Biochemist: This site mixes greasy side chains with charges of both signs, along a strand whose backbone is open to hydrogen bonding. How does an antibody satisfy all of that at once? The target is the bacterial ethanolamine utilization protein EutN: MNSSVAIIKEIPLDGTKKGLIAVSKVDAPYGEGSDSVASIGISLSGDAKSPEWKVHIPLGNIDDVIAALQLIK

The starting antibody Fv is: VH: EVQLVESGAEVKKPGSSVKVSCMASGGTFKNFALSWVRQAPGQGLEWMGGIIRVLDKINYAQKFQGRVTITADASTSTVYMELSSLRSEDTAVYYCARRYDEDGEIVDPGVMNVWGQGTTVTVSS VL: QSALTQPASLSGSPGQSITISCSGSSSDVGLYIDSSWYQQHPGKAPKLIIYDDSKRPSGVSDRLSGSKSGTTASLTISGLQAEDEADYYCSSLLLNNIIVFGGGTKLTVL

The two are predicted to dock like this:
Amino acid sequence: MNSSVAIIKEIPLDGTKKGLIAVSKVDAPYGEGSDSVASIGISLSGDAKSPEWKVHIPLGNIDDVIAALQLIK
Amino acid sequence: EVQLVESGAEVKKPGSSVKVSCMASGGTFKNFALSWVRQAPGQGLEWMGGIIRVLDKINYAQKFQGRVTITADASTSTVYMELSSLRSEDTAVYYCARRYDEDGEIVDPGVMNVWGQGTTVTVSS
Amino acid sequence: QSALTQPASLSGSPGQSITISCSGSSSDVGLYIDSSWYQQHPGKAPKLIIYDDSKRPSGVSDRLSGSKSGTTASLTISGLQAEDEADYYCSSLLLNNIIVFGGGTKLTVL
């Protein structure tokens, strides 16, 4: 099974004219049998399908990441 | 290219239920997000609920929680909305609307770029 | 009623520019992610005209532009024409996966 990406939301990137944060669900991110992850990608070009940078967050860590981000705001 | 075709107009009595269908034609019925939006005569748009298929999530507006049920049938490329315990205030045009992406990668439920033609539901005593 | 507040009506003369505002009523309910705008002519389904705050779908005139500052989104229509007379709705996705529409603005071209 090849990796597959579903871009759930594009978020306009503050401080840029066309940059985006792309929040996605990725199945089989590391090959067959690997657990799905959330992906947060940054696109400076405005193409959410081709981010310049991305990180993968295991689904089990999402609540903790949300809680940590709440401390910053 | 992709179109949403809704079922025909309905006249209902108070207390009954209505089930409106929304069939996708053209394109693929896979990774999608689809919403139901209604509009009473002379009023604005009101989001009722929606489905995000790739996440297996269905969400409802608080106002309709408990009266609305959204279901999908992949074999017929159709999404249904059922509203129960109808009252005269439910008289409206009911739209289905979705995010369509040609590559099927962008799901984004908040951006509804394809709309059905609307289904008029009249609730009269 | 709506968590997104729009003026109920606006009017302008042909050739002028007008701006329709869409404001969140609080930081917890306002425009958390982005804004979209829909145009609706009488008897027709709504049509997406702006998404991701400022992007236009293919086929939408460059006379229409969108922006967002804080919890307020704006739709600007320049070079006003008779065909711009319609109802306009802003919309946003909130944190609890709820989509909300503003109350709508009836634009009259005089």

Structural biologist: Structures and outcomes alike are computer predictions here, not measurements. Numbering runs sequentially along each chain, and binder residues are marked VH or VL. CDR-H3 lies along the target strand, where VH E105, V107 and D108 pair their backbone with target I7 and I8. VH D101 and D103 form salt bridges with target K49, and VH D108 and VL D34 with target K9. CDR-H2 covers target A6, I8 and K25, while CDR-L2 faces target E10 and P12.

Biochemist: In the first trial, would VL D52P be expected to raise or lower binding relative to that baseline?

Structural biologist: Neither; it would likely leave binding unchanged. The aspartate in CDR-L2 rests against target E10, putting like charges together. Proline removes that repulsion but also loses the contact, so the effects may cancel. The baseline stays.

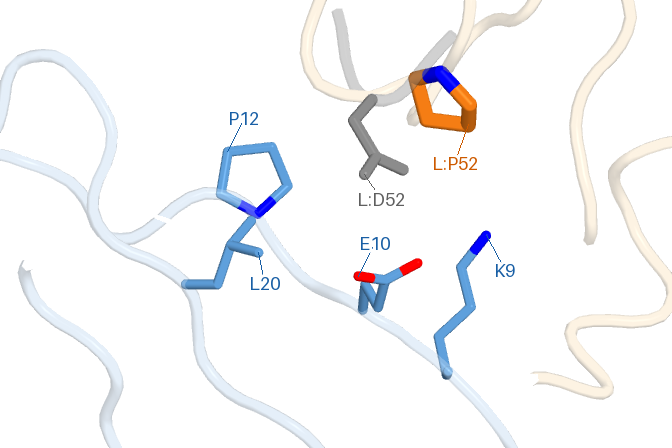
VL D52P near target K9, E10, P12 and L20, with the old side chain gray, the new one orange and the target blue. Each close-up shows one of several predicted models, with close polar atoms joined by dashes; the description keeps to bonds found in a majority of the models.

Biochemist: If the binder carried VH L55F, would binding get stronger?

Structural biologist: No, it is predicted to weaken greatly. This CDR-H2 leucine nestles against target I8 and K25. With phenylalanine the Fv cannot be placed reliably, so there are no new contacts to read. I suspect the rigid ring is too bulky. Leucine stays.

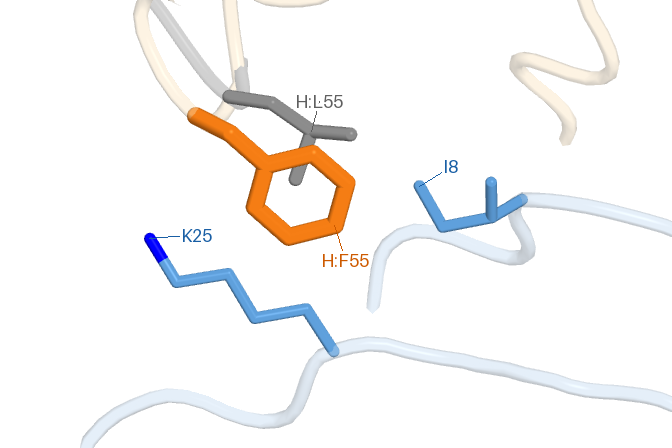
VH L55F beside target I8 and K25.

Biochemist: Is the variant with VH D108E/P109T and VL I33L/D53N a weaker or stronger partner?

Structural biologist: Far weaker, by prediction, and it is dropped. In the baseline, VH D108 holds target K9 and the I8 backbone, VH P109 grazes I8, VL I33 leans on K9 and I11, and VL D53 meets P12. The variant has no trustworthy binding geometry, and this trial cannot assign blame among the mutations.

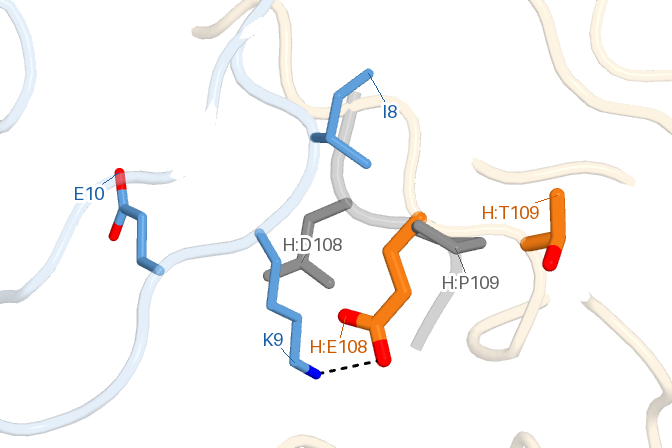
VH D108E/P109T near target I8, K9 and E10.

Biochemist: Is it true that VL K55A would leave binding unaffected?

Structural biologist: Yes, essentially unaffected in the prediction. The CDR-L2 lysine forms a salt bridge with target E10 and a hydrogen bond to the G46 backbone. Alanine does neither, and the hydrogen bond from VH V54 to target K25 and the contact of VH E105 with K49 also fade. Perhaps the lysine's bonds barely repay the cost of shedding water. The baseline is unchanged.

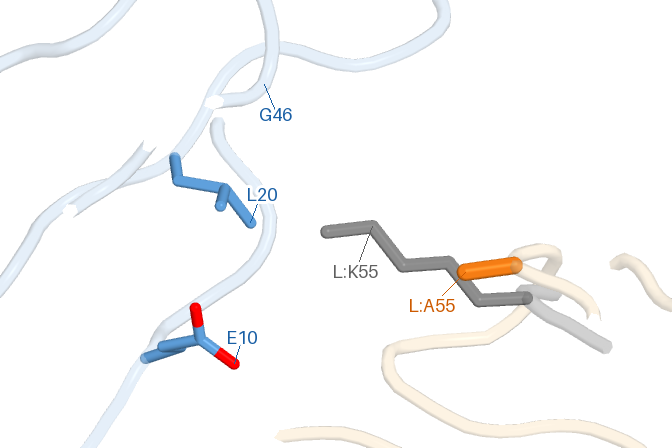
VL K55A near target E10, L20 and G46.

Biochemist: Is VH D108M a neutral change?

Structural biologist: No, it is predicted to be severely detrimental. The aspartate lies against target K9 and pairs with its charge. Methionine cannot make that salt bridge, and no dependable complex emerges. I infer that the negative charge matters here, and the mutation is set aside.

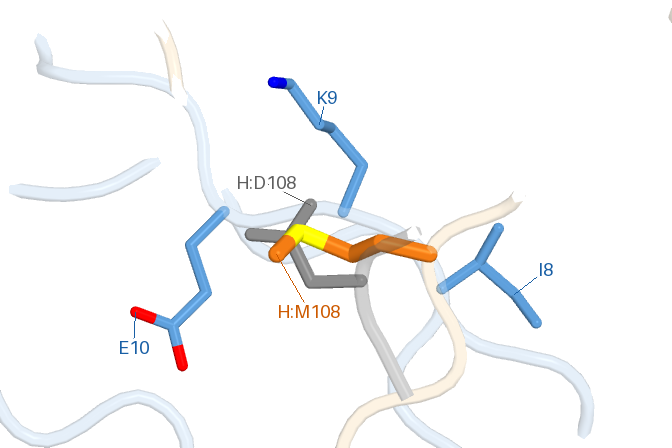
VH D108M near target I8, K9 and E10.

Biochemist: Evaluate the effect of VL K55H on affinity.

Structural biologist: There is no discernible effect on predicted affinity. Histidine only brushes target K18 and G46, giving up the lysine's bonds, and VH E105 again slips off K49. As with alanine, the bridge to E10 looks dispensable. The baseline keeps lysine.

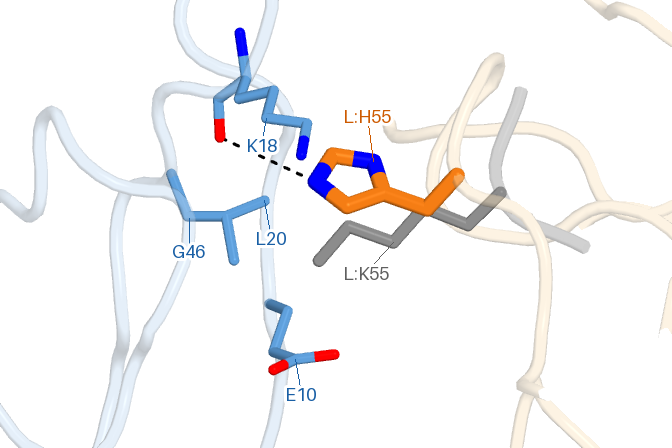
VL K55H near target E10, K18, L20 and G46.

Biochemist: Would VH I106L be expected to raise or lower binding?

Structural biologist: Most likely neither. Leucine sits against target I7 and K49 just as isoleucine does, as suits a hydrophobic residue of equal size. Elsewhere, VH R99 gains a salt bridge to target E10 and VH E105 loses touch with K49, with no net benefit. Isoleucine stays.

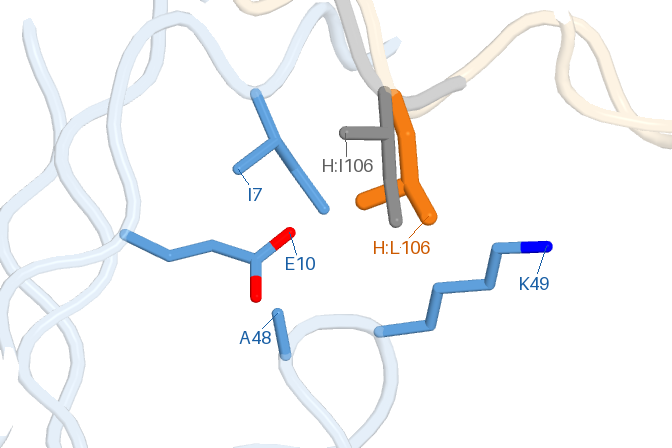
VH I106L near target I7, E10, A48 and K49.

Biochemist: With VL I33L alone, would binding get stronger?

Structural biologist: No, predicted binding stays about the same, as does the baseline. The CDR-L1 isoleucine contacts target K9 and I11, whereas leucine just skims K9, so that packing seems to contribute little. By itself, this mutation does not explain the earlier combination's large loss.

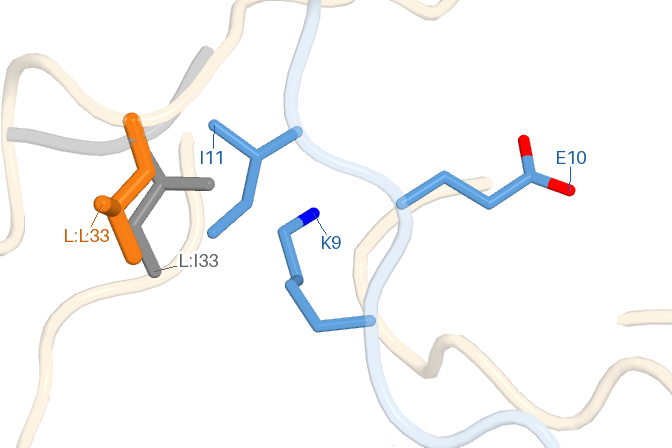
VL I33L near target K9, E10 and I11.

Biochemist: Is the VH P109I variant a weaker or stronger partner?

Structural biologist: Stronger, the prediction suggests, and it becomes the baseline. Proline and isoleucine alike only graze target I8, but their neighbours shift. VH V107 now presses against I8, and VH D108 trades its backbone bond with I8 for a hydrogen bond to the E10 backbone. Removing proline's ring may let CDR-H3 settle better along the strand.

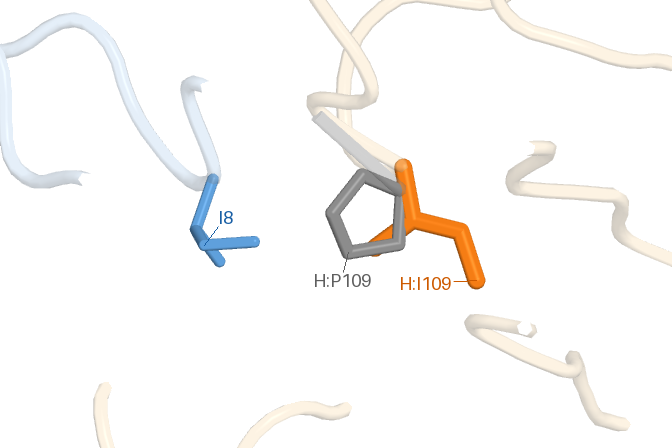
VH P109I beside target I8.

Biochemist: Is it true that VH I106V would leave binding unaffected?

Structural biologist: No, binding is predicted to drop, so isoleucine remains. Valine keeps the contact with target I7 but loses K49, and VH D108 and VL D52 draw away from E10. Since leucine is tolerated, the position probably needs enough length to span I7 and the hydrocarbon stem of K49.

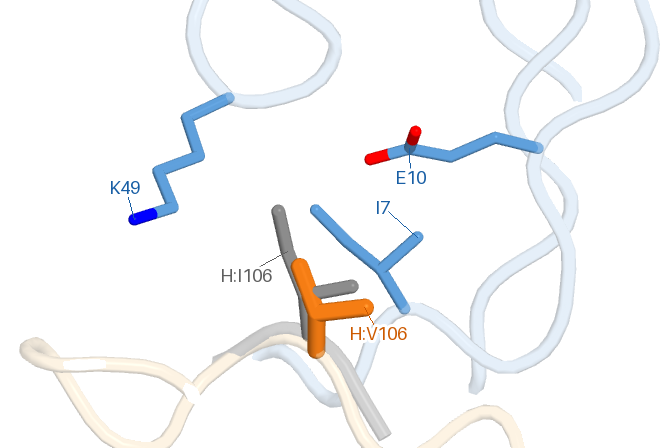
VH I106V near target I7, E10 and K49.

Biochemist: Is VH E105I/D108E together with VL L31N/D52H a neutral change?

Structural biologist: No, it is predicted to be beneficial, and the whole set enters the baseline. VH I105 keeps the backbone bond to target I7 and the contact with K49, and adds hydrophobic packing against I7. VH E108 retains the K9 salt bridge and also reaches I8. VL H52 replaces the like-charge pairing with a hydrogen bond to the E10 backbone, and lies against E10 and P12. VL position 31 stays off the target, while VL D53 lets go of P12 and VL K55 of G46. This trial alone cannot divide the credit.

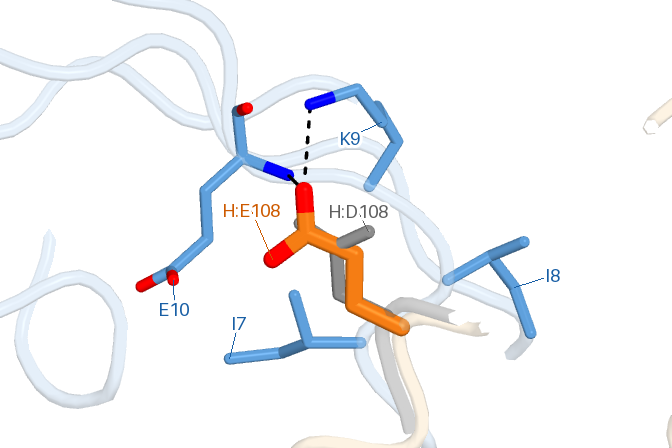
VH D108E near target I7, I8, K9 and E10.

Biochemist: Evaluate the effect of VH I52V/D103N/I105Q with VL D34N on affinity.

Structural biologist: Predicted affinity decreases sharply, and the baseline stands. The new asparagines give up salt bridges, VH N103 with target K49 and VL N34 with target K9. VH Q105 keeps its backbone bond but no longer packs against I7 or K49. VH position 52 grazes I8 either way, and VL H52 loses P12 and its bond to E10. Lost charge pairing and lost packing are both plausible causes, and I cannot separate them.

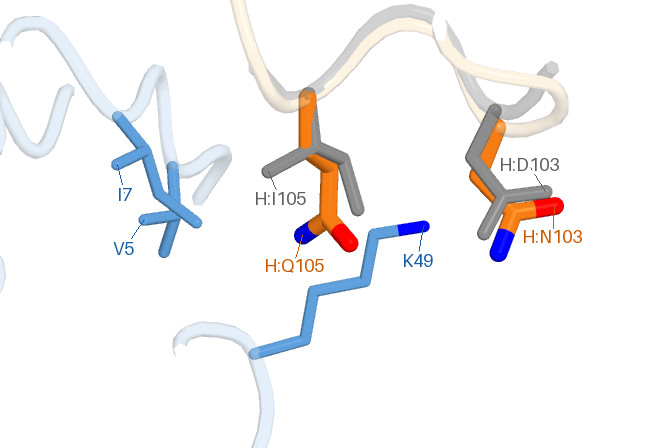
VH I105Q/D103N near target V5, I7 and K49.

Biochemist: Would VH G110F be expected to raise or lower binding?

Structural biologist: Raise it, most likely, and it joins the baseline. Neither residue makes lasting contact with the target, so the contacts do not explain the gain. Replacing a flexible glycine might steady CDR-H3, but that is conjecture.

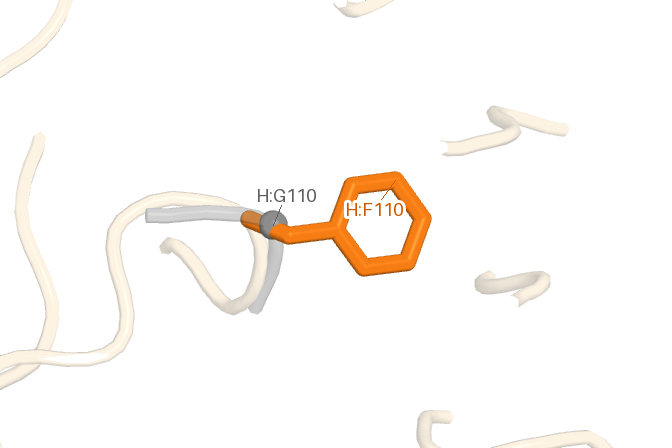
VH G110F, with no target residue close enough to be drawn.

Biochemist: If the binder carried the reversion VH E108D, would binding get stronger?

Structural biologist: No, it is expected to weaken, so glutamate stays. Aspartate still bridges to target K9 and even bonds to the E10 backbone, but it loses I8. VL H52 also gains a hydrogen bond to E10 while leaving P12. Glutamate's extra methylene seems useful for reaching I8. Its presence in the early combination that fared so poorly suggests that the accompanying mutations or the surrounding loop matter.

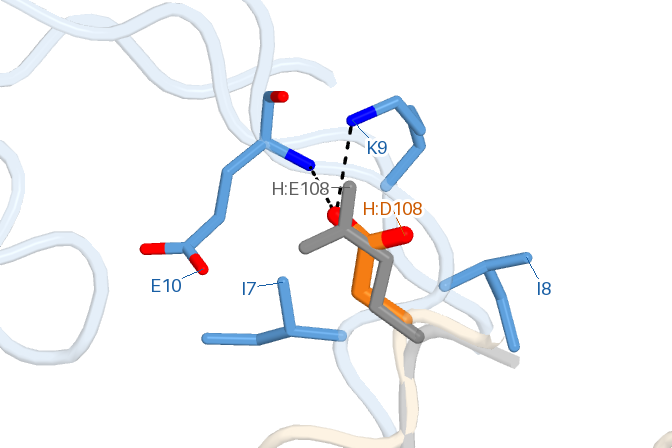
VH E108D near target I7, I8, K9 and E10.

Biochemist: Is the VL H52D variant a weaker or stronger partner?

Structural biologist: Weaker, according to the prediction, and histidine is kept. Its ring lies against target E10 and P12. Aspartate loses that packing and puts a negative charge beside E10 again, and VL D53 regaining P12 does not compensate. Since proline removes the charge without any gain, histidine's advantage probably involves its contacts too.

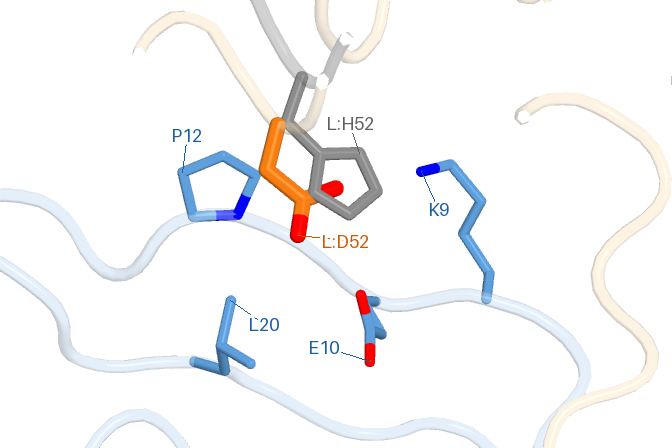
VL H52D near target K9, E10, P12 and L20.

Biochemist: Which design is best overall?

Structural biologist: The one carrying VH E105I/D108E/P109I/G110F and VL L31N/D52H. It is predicted to bind far better than the start, with a confidently modelled interface. Its sequence is: VH: EVQLVESGAEVKKPGSSVKVSCMASGGTFKNFALSWVRQAPGQGLEWMGGIIRVLDKINYAQKFQGRVTITADASTSTVYMELSSLRSEDTAVYYCARRYDEDGIIVEIFVMNVWGQGTTVTVSS VL: QSALTQPASLSGSPGQSITISCSGSSSDVGNYIDSSWYQQHPGKAPKLIIYHDSKRPSGVSDRLSGSKSGTTASLTISGLQAEDEADYYCSSLLLNNIIVFGGGTKLTVL

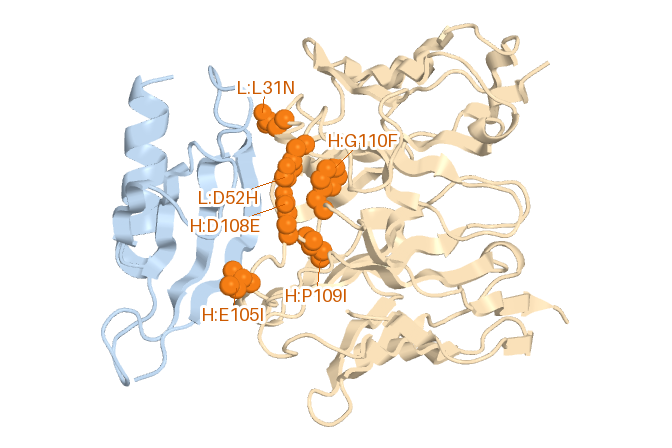
The whole final complex, with the target pale blue, the binder pale orange and side chains that differ from the start as orange spheres.

Biochemist: So what does this target want from a binder?

Structural biologist: The predictions favor a CDR-H3 that pairs its backbone with target I7 through VH 105 and 107, and covers I7 and K49 with aliphatic side chains. That means isoleucine or leucine at VH 106, and probably isoleucine at VH 105, though that mutation is never isolated. They favor an acid at VH 108 for target K9, with glutamate preferred in the final loop. The best design also keeps VH D101 and D103 at target K49, VL D34 at K9 and VH R99 at E10, none of them tested singly.

Around that core, they favor leucine at VH 55 against target I8 and K25, histidine at VL 52 against E10 and P12, and isoleucine and phenylalanine at VH 109 and 110, probably for indirect reasons. VL 33 and 55 appear tolerant. They argue against phenylalanine at VH 55, shortening VH 106 to valine, removing the charge at VH 108, and returning aspartate to VL 52 beside target E10.